# Designing a minibinder for a DUF2490 protein

Our target is a DUF2490 domain-containing protein from a Flavobacteriaceae bacterium.

Target sequence: MKLKITSISVLTLLFTLTTLNAQEYDINNNFGLWNEVFITKKFDNKWSTTNEFHFRSGKFAAQRDQILIRPSLNYQFDNGITFSTGYTYIENYNYEGSGRAPKAIENNMWEQISYRIPFKGFSVFQWIRLEHRWTNGFKNRFRYRFEVSKPLGEVFNTPVSAFVLNELFIVHNKKLRPFSVNQNWVYMGFDFNLNKNLRLRTGYHNIYIPSSLTSAENRHIWETFLFITL

Starting binder: NKKKEIIIILIILIFASKYILAYVYKKLRRKVKKKGGTKKSEKKVEEIMMKLMPKMLSIMFKIVLDLLEKDKKEEEEEEE

Modelled complex:
């Protein structure tokens, strides 16, 4: 299959589909650049810690959108399931006035179960996360991620994989019954395994955020990760 | 070695492309502000970026896929 033409068509279609409006439904499109660093320290075959640093900008790079710091502890069971628990500190920035001061600070405690398996030449990675969020009040949020990746070969002795993931965010609070969709994520691109300690991931990240019964926000993000394993 | 230099160049191109998009958007937004910041002119900037961003991402993806294809062809020739 000629991936050159197909990849251009798929990205164009994805952008087109993400901008389609339902009758009387307003879609606001926003653009961002996200850069993240993940540092994992393995103590043994079971225990590890991960420290995540997220630098998310909006209006491409013109406005700081969020800064996240997420330390976590991971335990991998013999059956391949990993349990994780951690904390997230989030600074959200507003764009009224200067846009330089945090608008809201979130403290977030969370638990996660994750599992990665091979499937017909692909790697399938799934996790569920329960978040306990303190912002302007307390909220619980459920997250489900489904990721598929495939090794594609090497570029100059650097292994490269393609990936695509979907992540669904569901919020429960008494004002929104039943559960309501908070966000939907689609992220796709390439992984470059630079060496045994470094992996670079980059690609297109779409975030869909329903704002009301008649409006939503689409975020179009060029997102790049550096994963460091010690 | 020469192969490591090429992958470093690819990484630089990824970040350069990201921030070229940011620069283009910033320039277009400044033009909108100079013309009074109408809703129509802001919508036009959005339309331009909705075309430009997927093109730049697609070019980056195409470069990666072309490099993968070239390495497979060279690997096959070496195995002969």
């Amino acid at each position: 299959m000629k991936l050159k033409i197909t990849s251009i068509s798929v990205l164009t279609l994805l952008f087109t589909l993400t901008t389609l409006n339902a009758q009387e439904y307003d879609i606001n499109n926003n653009f961002g650049l996200w850069n993240e660093v993940f540092i994992t320290k393995k103590f043994d075959n079971k225990w590890s810690t991960t420290n995540e640093f997220h630098f998310r900008s909006g209006k491409f790079a013109a406005q700081r959108d969020q800064i996240l710091i997420r330390p976590s502890l991971n335990y991998q069971f013999d059956n391949g399931i990993t349990f994780s628990t951690g904390y997230t500190y989030i600074e959200n920035y507003n764009y009224e006035g200067s846009g330089r001061a945090p608008k809201a600070i979130e403290n977030n405690m969370w638990e996660q179960i994750s599992y990665r398996i091979p499937f017909k030449g692909f790697s399938v990675f799934q996790w569920i996360r329960l978040e306990h969020r303190w912002t302007n009040g307390f909220k619980n949020r459920f997250r489900y991620r489904f990721e598929v990746s495939k090794p594609l070969g090497e570029v100059f002795n650097t292994p490269v994989s393609a990936f695509v993931l979907n992540e669904l965010f569901i919020v429960h609070n008494k004002k929104l019954r039943p559960f309501s969709v908070n966000q939907n994520w689609v992220y796709m691109g390439f992984d470059f395994n630079l060496n045994k300690n470094l992996r670079l991931r980059t690609g297109y990240h779409n975030i869909y955020i329903p704002s009301s019964l008649t409006s939503a926000e689409n975020r179009h993000i060029w997102e790049t990760f550096l994963f460091i394993t010690l | 070695n020469k192969k490591k230099e090429i992958i470093i160049i690819l990484i630089i191109l990824i970040f350069a492309s990201k921030y070229i998009l940011a620069y283009v958007y910033k320039k277009l937004r400044r033009k909108v502000k100079k013309k009074g910041g109408t809703k129509k002119s802001e919508k036009k900037v959005e339309e331009i970026m909705m075309k430009l961003m997927p093109k730049m991402l697609s070019i980056m993806f195409k470069i990666v896929l072309d490099l993968l294809e070239k390495d497979k062809k060279e690997e096959e020739e070496e195995e002969e």

Every structure and binding effect we discuss, however plausible, is a prediction and has not been measured.

## 1. Positions 21, 25 and 58

We begin with three binder mutations: L to M at position 21, Y to L at 25, and S to F at 58. L21 rests on target F60 and W222, Y25 lies against target K59 and F60, and S58 has no regular partner.

The variant's predicted affinity sinks far below the starting design's. No reliable placement on the target emerges, and we cannot tell which mutation is responsible. The start remains our working design.

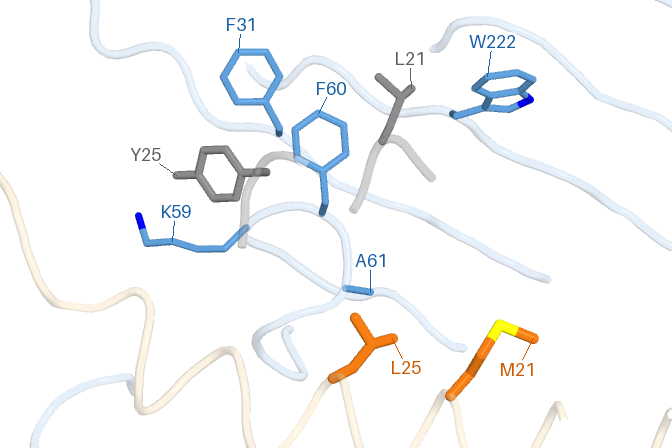
L to M at 21 and Y to L at 25, overlaid on the earlier pose near target F60 and W222, with old side chains gray, new ones orange and target residues blue. These views use one predicted model apiece and draw its polar contacts as dashes; some don't hold up in repeat predictions, and the text doesn't count them.

## 2. Position 49

Next comes M to A at position 49, where the methionine sits against target F31 and F60.

The computed outcome is strongly negative for binding. Alanine still reaches both rings, but binder E46 loses its hydrogen bond to target N29. A methyl group probably fills this aromatic patch less well than methionine, so we keep M49.

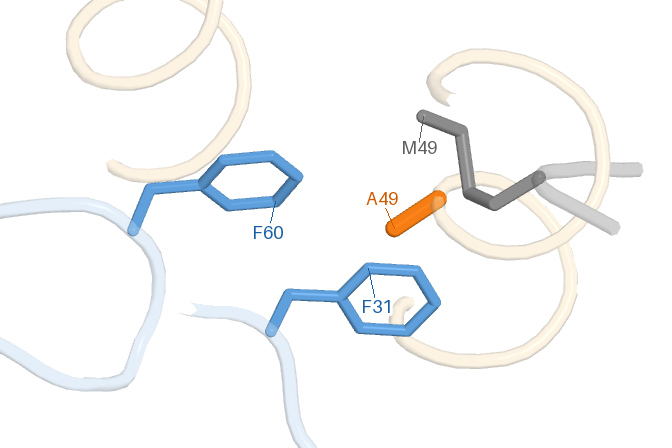
M to A at 49, beside target F31 and F60.

## 3. Positions 3, 56 and 72

Now take K to E at position 3, M to A at 56, and K to F at 72. K3 leans on target F156, while M56 and K72 only graze target W222 and L152, respectively.

The modeled complex suggests much looser binding. E3 keeps F156 and adds a hydrogen bond to target N157, A56 still grazes W222, and F72 finds no partner. Binder L21 slips off W222, but these small shifts hardly explain such a loss.

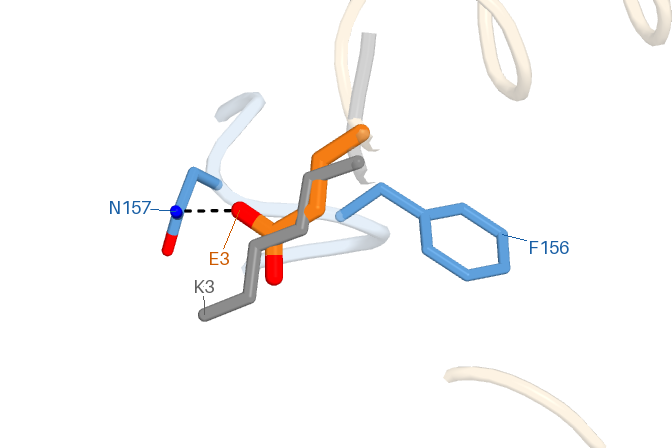
K to E at 3, with target F156 and N157.

## 4. Positions 46, 53 and 61

This trial combines E to Q at position 46, M to K at 53, and F to V at 61. E46 hydrogen-bonds to target N29. M53 nestles among target F31, F60, H220, I221 and W222, and F61 covers target G189, F190 and G203.

The binder's predicted grip is greatly loosened, and the model cannot settle on a bound arrangement. Burying a charge at 53 is a plausible cause, though so is losing the ring at 61.

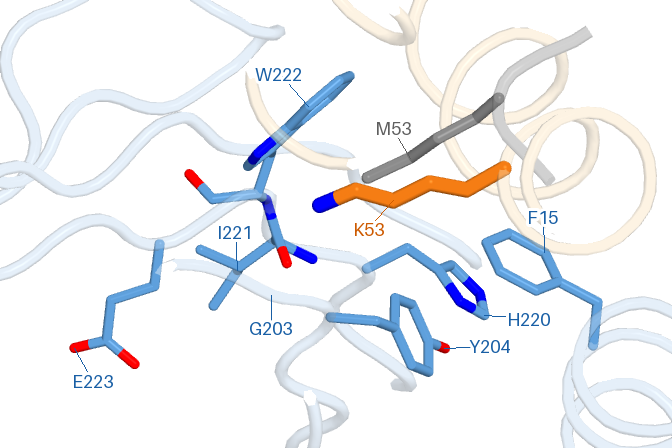
M to K at 53, overlaid on the earlier pose near target H220, I221 and W222.

## 5. Position 67

Here we have L to F at position 67, whose leucine touches target V155 and F156.

Affinity is expected to fall far below that of the working design. Phenylalanine keeps the same neighbors, so the contacts offer little explanation. Perhaps the rigid ring fits less comfortably than leucine.

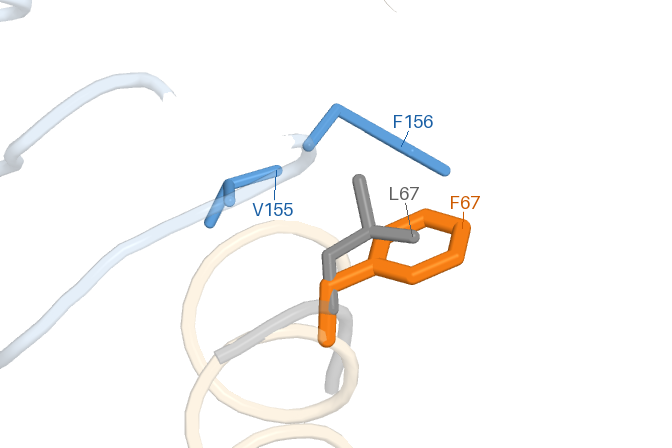
L to F at 67, against target V155 and F156.

## 6. Position 18

Consider K to M at position 18. The lysine lies along target L33 and W222, and hydrogen-bonds to target N35, T224 and the backbone of W34.

The calculation comes out heavily against binding. Methionine preserves the nonpolar contacts but none of the hydrogen bonds, and binder Y19 comes away from target L33 and A61. Lysine apparently does two jobs here: its chain packs, and its amino group anchors the helix.

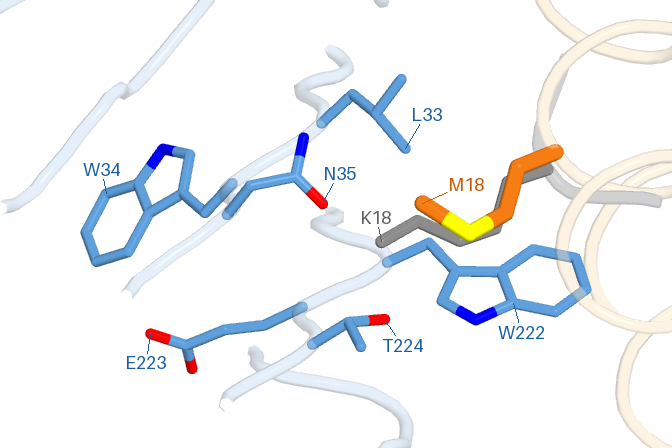
K to M at 18, among target L33, W34, N35, W222 and T224.

## 7. Position 61

We return to the ring lying over target G189, F190 and G203, with F to L at position 61 alone.

The model suggests that this loosens binding. Leucine keeps F190 and picks up target I8 but leaves the glycines, and binder L65 loses F190. Glycines leave a shallow surface, which a flat ring may cover better than a branched chain.

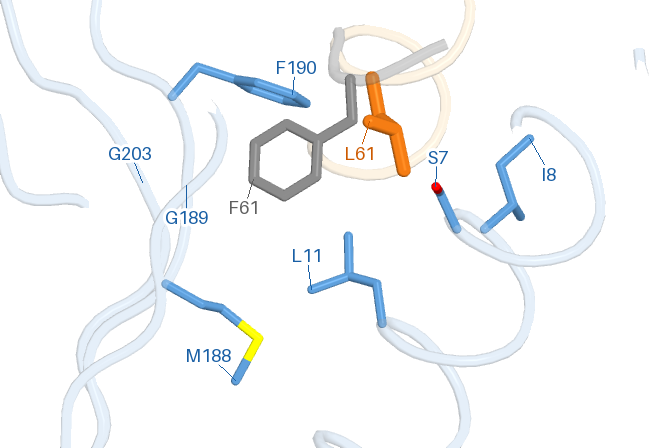
F to L at 61, near target I8, G189, F190 and G203.

## 8. Position 61 again

At the same site, over the same target residues, we try F to Y at position 61.

The predicted grip stays about as it was. Tyrosine holds only F190 steadily, so the glycine contacts cannot be the whole story; the aromatic ring itself seems to be what counts. With no gain, F61 stays.

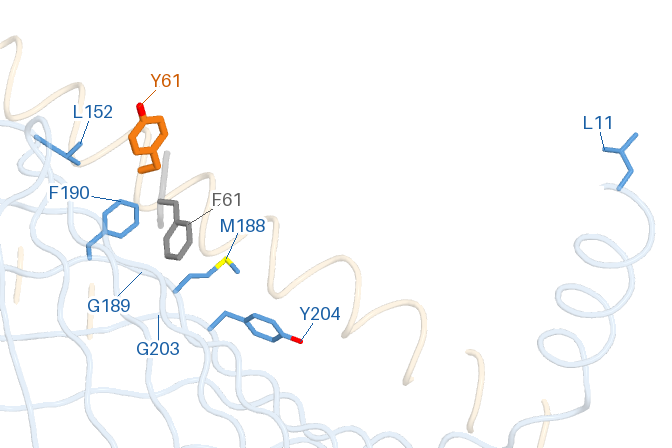
F to Y at 61, near target G189, F190 and G203.

## 9. Positions 54, 58 and 68

The mutations are P to V at position 54, S to Y at 58, and L to F at 68. P54 and S58 have no consistent target contact, whereas L68 tucks against target L152, G153, E154, V155 and V160.

Predicted affinity drops far below the working design's, and no dependable complex forms. A ring may crowd the niche at 68, but replacing proline could also reshape the helix. This is also another failed combination with an aromatic at 58.

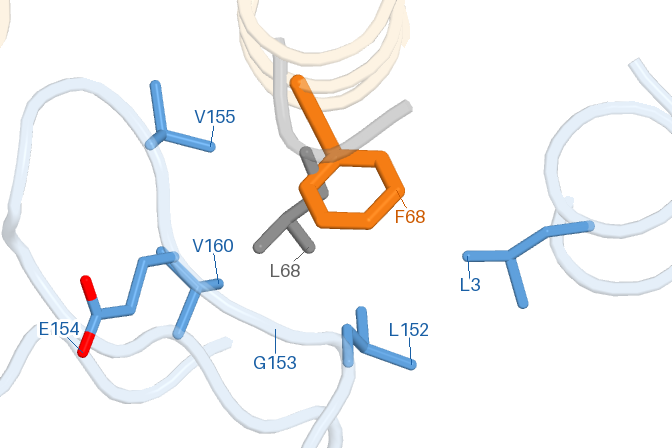
L to F at 68, beside target L152 through V155 and V160.

## 10. Positions 3, 46 and 65

Next are K to R at position 3, E to K at 46, and L to A at 65. The original residues meet target F156, N29 and F190, respectively.

The computed effect on binding is sharply negative, with no trustworthy pose to inspect. The charge reversal at 46 or the smaller side chain at 65 could each contribute.

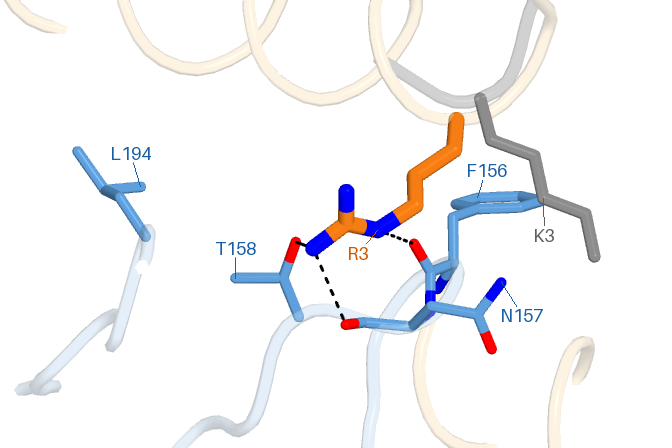
K to R at 3, near target F156, N157 and T158.

## 11. Positions 17, 43 and 64

Now we make S to M at position 17, K to R at 43, and V to I at 64. S17 touches target W222, K43 brushes target I27, and V64 sits on target F190 and F192.

The modeled complex points to tighter binding, and this becomes the working design. I64 keeps both rings, M17 only skims W222, and R43 has no steady partner. Binder I14 gains target F192, and K18 adds a hydrogen bond to the W222 backbone. Isoleucine's extra carbon may improve the fit, but the credit belongs to the set.

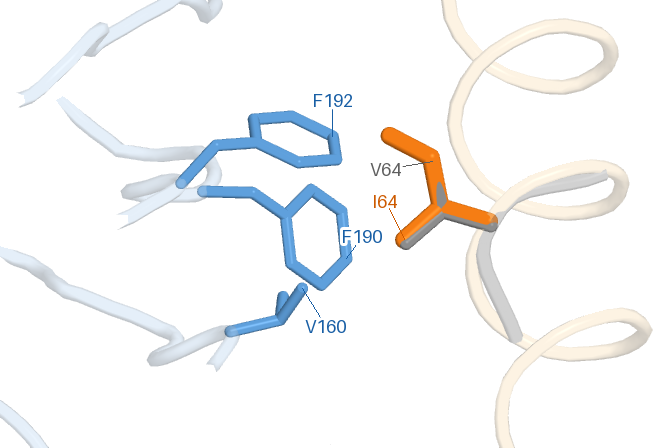
V to I at 64, with target V160, F190 and F192.

## 12. Position 60

On that new background comes M to L at position 60, where methionine spans target T202 and W222.

The binder's modeled hold weakens. Leucine keeps W222 but misses T202, and binder I14 loses its new contact with target F192. Methionine's longer, unbranched reach probably suits this gap, and we retain it.

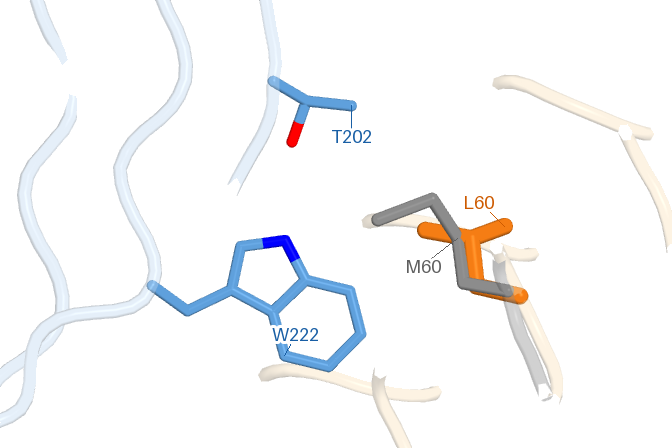
M to L at 60, near target T202 and W222.

## 13. Position 6

This mutation is I to G at position 6, where isoleucine rests against target F156.

Predicted affinity rises above the working design's, so we carry G6 forward. Glycine scarcely touches F156, and binder E75 now sits near the like-charged target E154. Neither change explains the gain, though removing bulk might let the helix settle differently.

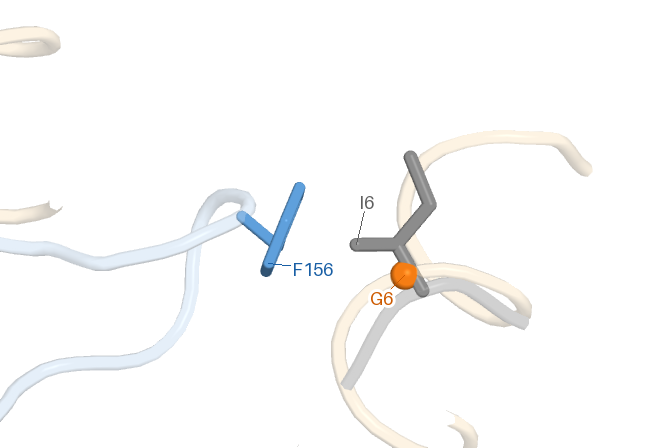
I to G at 6, next to target F156.

## 14. Positions 22, 25 and 71

Take A to I at position 22, Y to R at 25, and D to L at 71. A22 lightly touches target L33, F60 and A61. Y25 lies on target K59 and F60, and D71 now rests against target E154.

The computed result is a large setback for binding. I22 presses on L33 and A61, and L71 shifts to target V155. R25 leaves F60 and puts positive charge near K59, while binder Y19 loses its hydrogen bond to target N35. Repulsion and crowding are both possible causes.

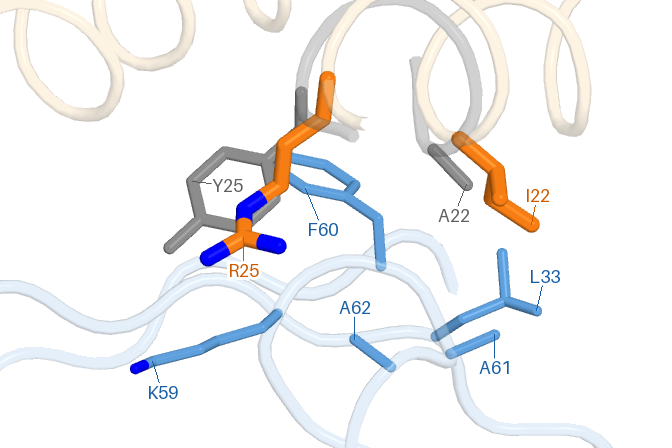
Y to R at 25 and A to I at 22, near target L33, K59, F60 and A61.

## 15. Positions 46, 49 and 50

Here we combine E to N at position 46, M to A at 49, and M to I at 50. E46 now only brushes target N29 and F31. M49 meets target F31 and F60, and M50 reaches target F15, N29, F31 and H220.

The model indicates looser binding. N46 hydrogen-bonds to the N29 backbone and A49 keeps both rings, but I50 loses F15 and H220. New salt bridges join binder E42 to target K59 and binder R43 to target D26, while binder E69 loses one to target K4. The added polar contacts apparently cannot make up for thinner packing.

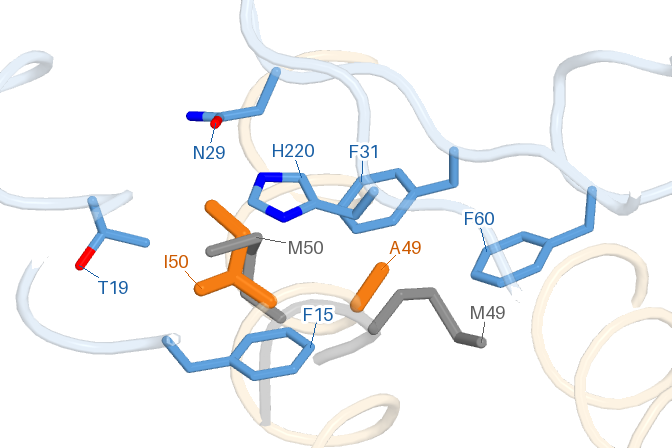
M to I at 50 and M to A at 49, near target F15, F31, F60 and H220.

## 16. Positions 49, 62 and 71

This trial brings M to Q at position 49, K to M at 62, and D to F at 71. M49 contacts target F31 and F60, K62 has no regular partner, and D71 touches target E154.

The predicted grip loosens greatly. Q49 retains only F31, and neither M62 nor F71 engages the target. A polar amide probably suits the aromatic patch poorly, although this trial cannot isolate it.

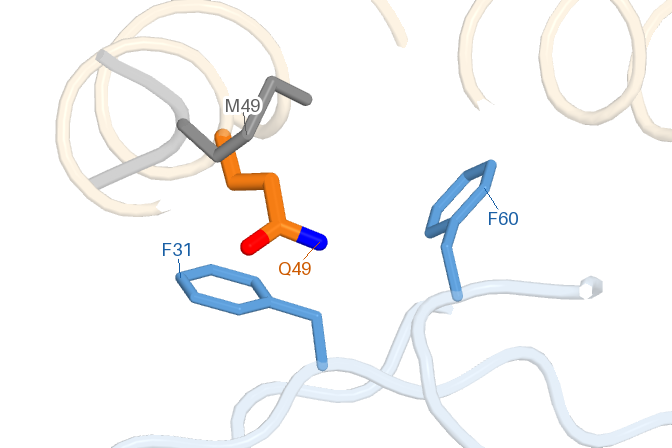
M to Q at 49, beside target F31 and F60.

## 17. Position 26

We turn to K to A at position 26, a lysine with no lasting target contact.

Predicted affinity stays roughly level with the working design's. Alanine makes no contact either, though binder M50 loses target F15. The position appears to contribute little, and we leave K26 in place.

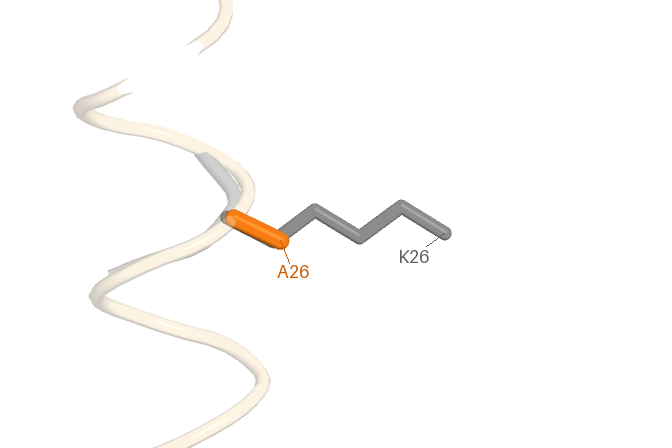
K to A at 26, with no target residue close enough to be drawn.

## What this target wants

The best design comes from trial 13 and carries I to G at 6, S to M at 17, K to R at 43, and V to I at 64. It is predicted to bind far better than the start, with a confidently modeled interface.

Final binder: NKKKEGIIILIILIFAMKYILAYVYKKLRRKVKKKGGTKKSERKVEEIMMKLMPKMLSIMFKIILDLLEKDKKEEEEEEE

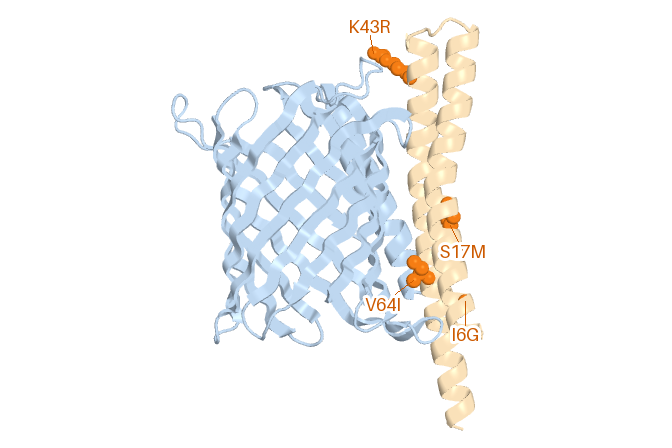
The whole final complex, with the target pale blue, the binder pale orange and the side chains that differ from the start as orange spheres.

The predictions favor two helices laying nonpolar side chains across the target's aromatic-rich strands. On the binder's first helix, I7, L10, I11 and I14 cover the region around target F192 and L194, while L21 and Y25 meet target F60. Binder K18 supplies the polar anchor to target W34, N35, W222 and T224, and needs its hydrogen-bonding tip. Position 6 does better with glycine than with isoleucine.

On the second helix, the models favor flexible methionines at 49 and 60. Those at 50 and 53 also pack widely around target F31 and H220, though they are only changed in combinations. Position 61 prefers an aromatic ring, F or Y, against target F190, with isoleucine nearby at 64 as part of a favorable set. Leucines at 67 and 68 cover the stretch around target V155.

The predictions argue against shortening those methionines, removing the amino group at 18, or putting a ring at 67. More tentatively, avoid charge at 53, positive charge facing target K59, and added bulk at 58 or 68. Above all, they favor preserving the close nonpolar fit, since extra hydrogen bonds and salt bridges do not rescue the variants that disturb it.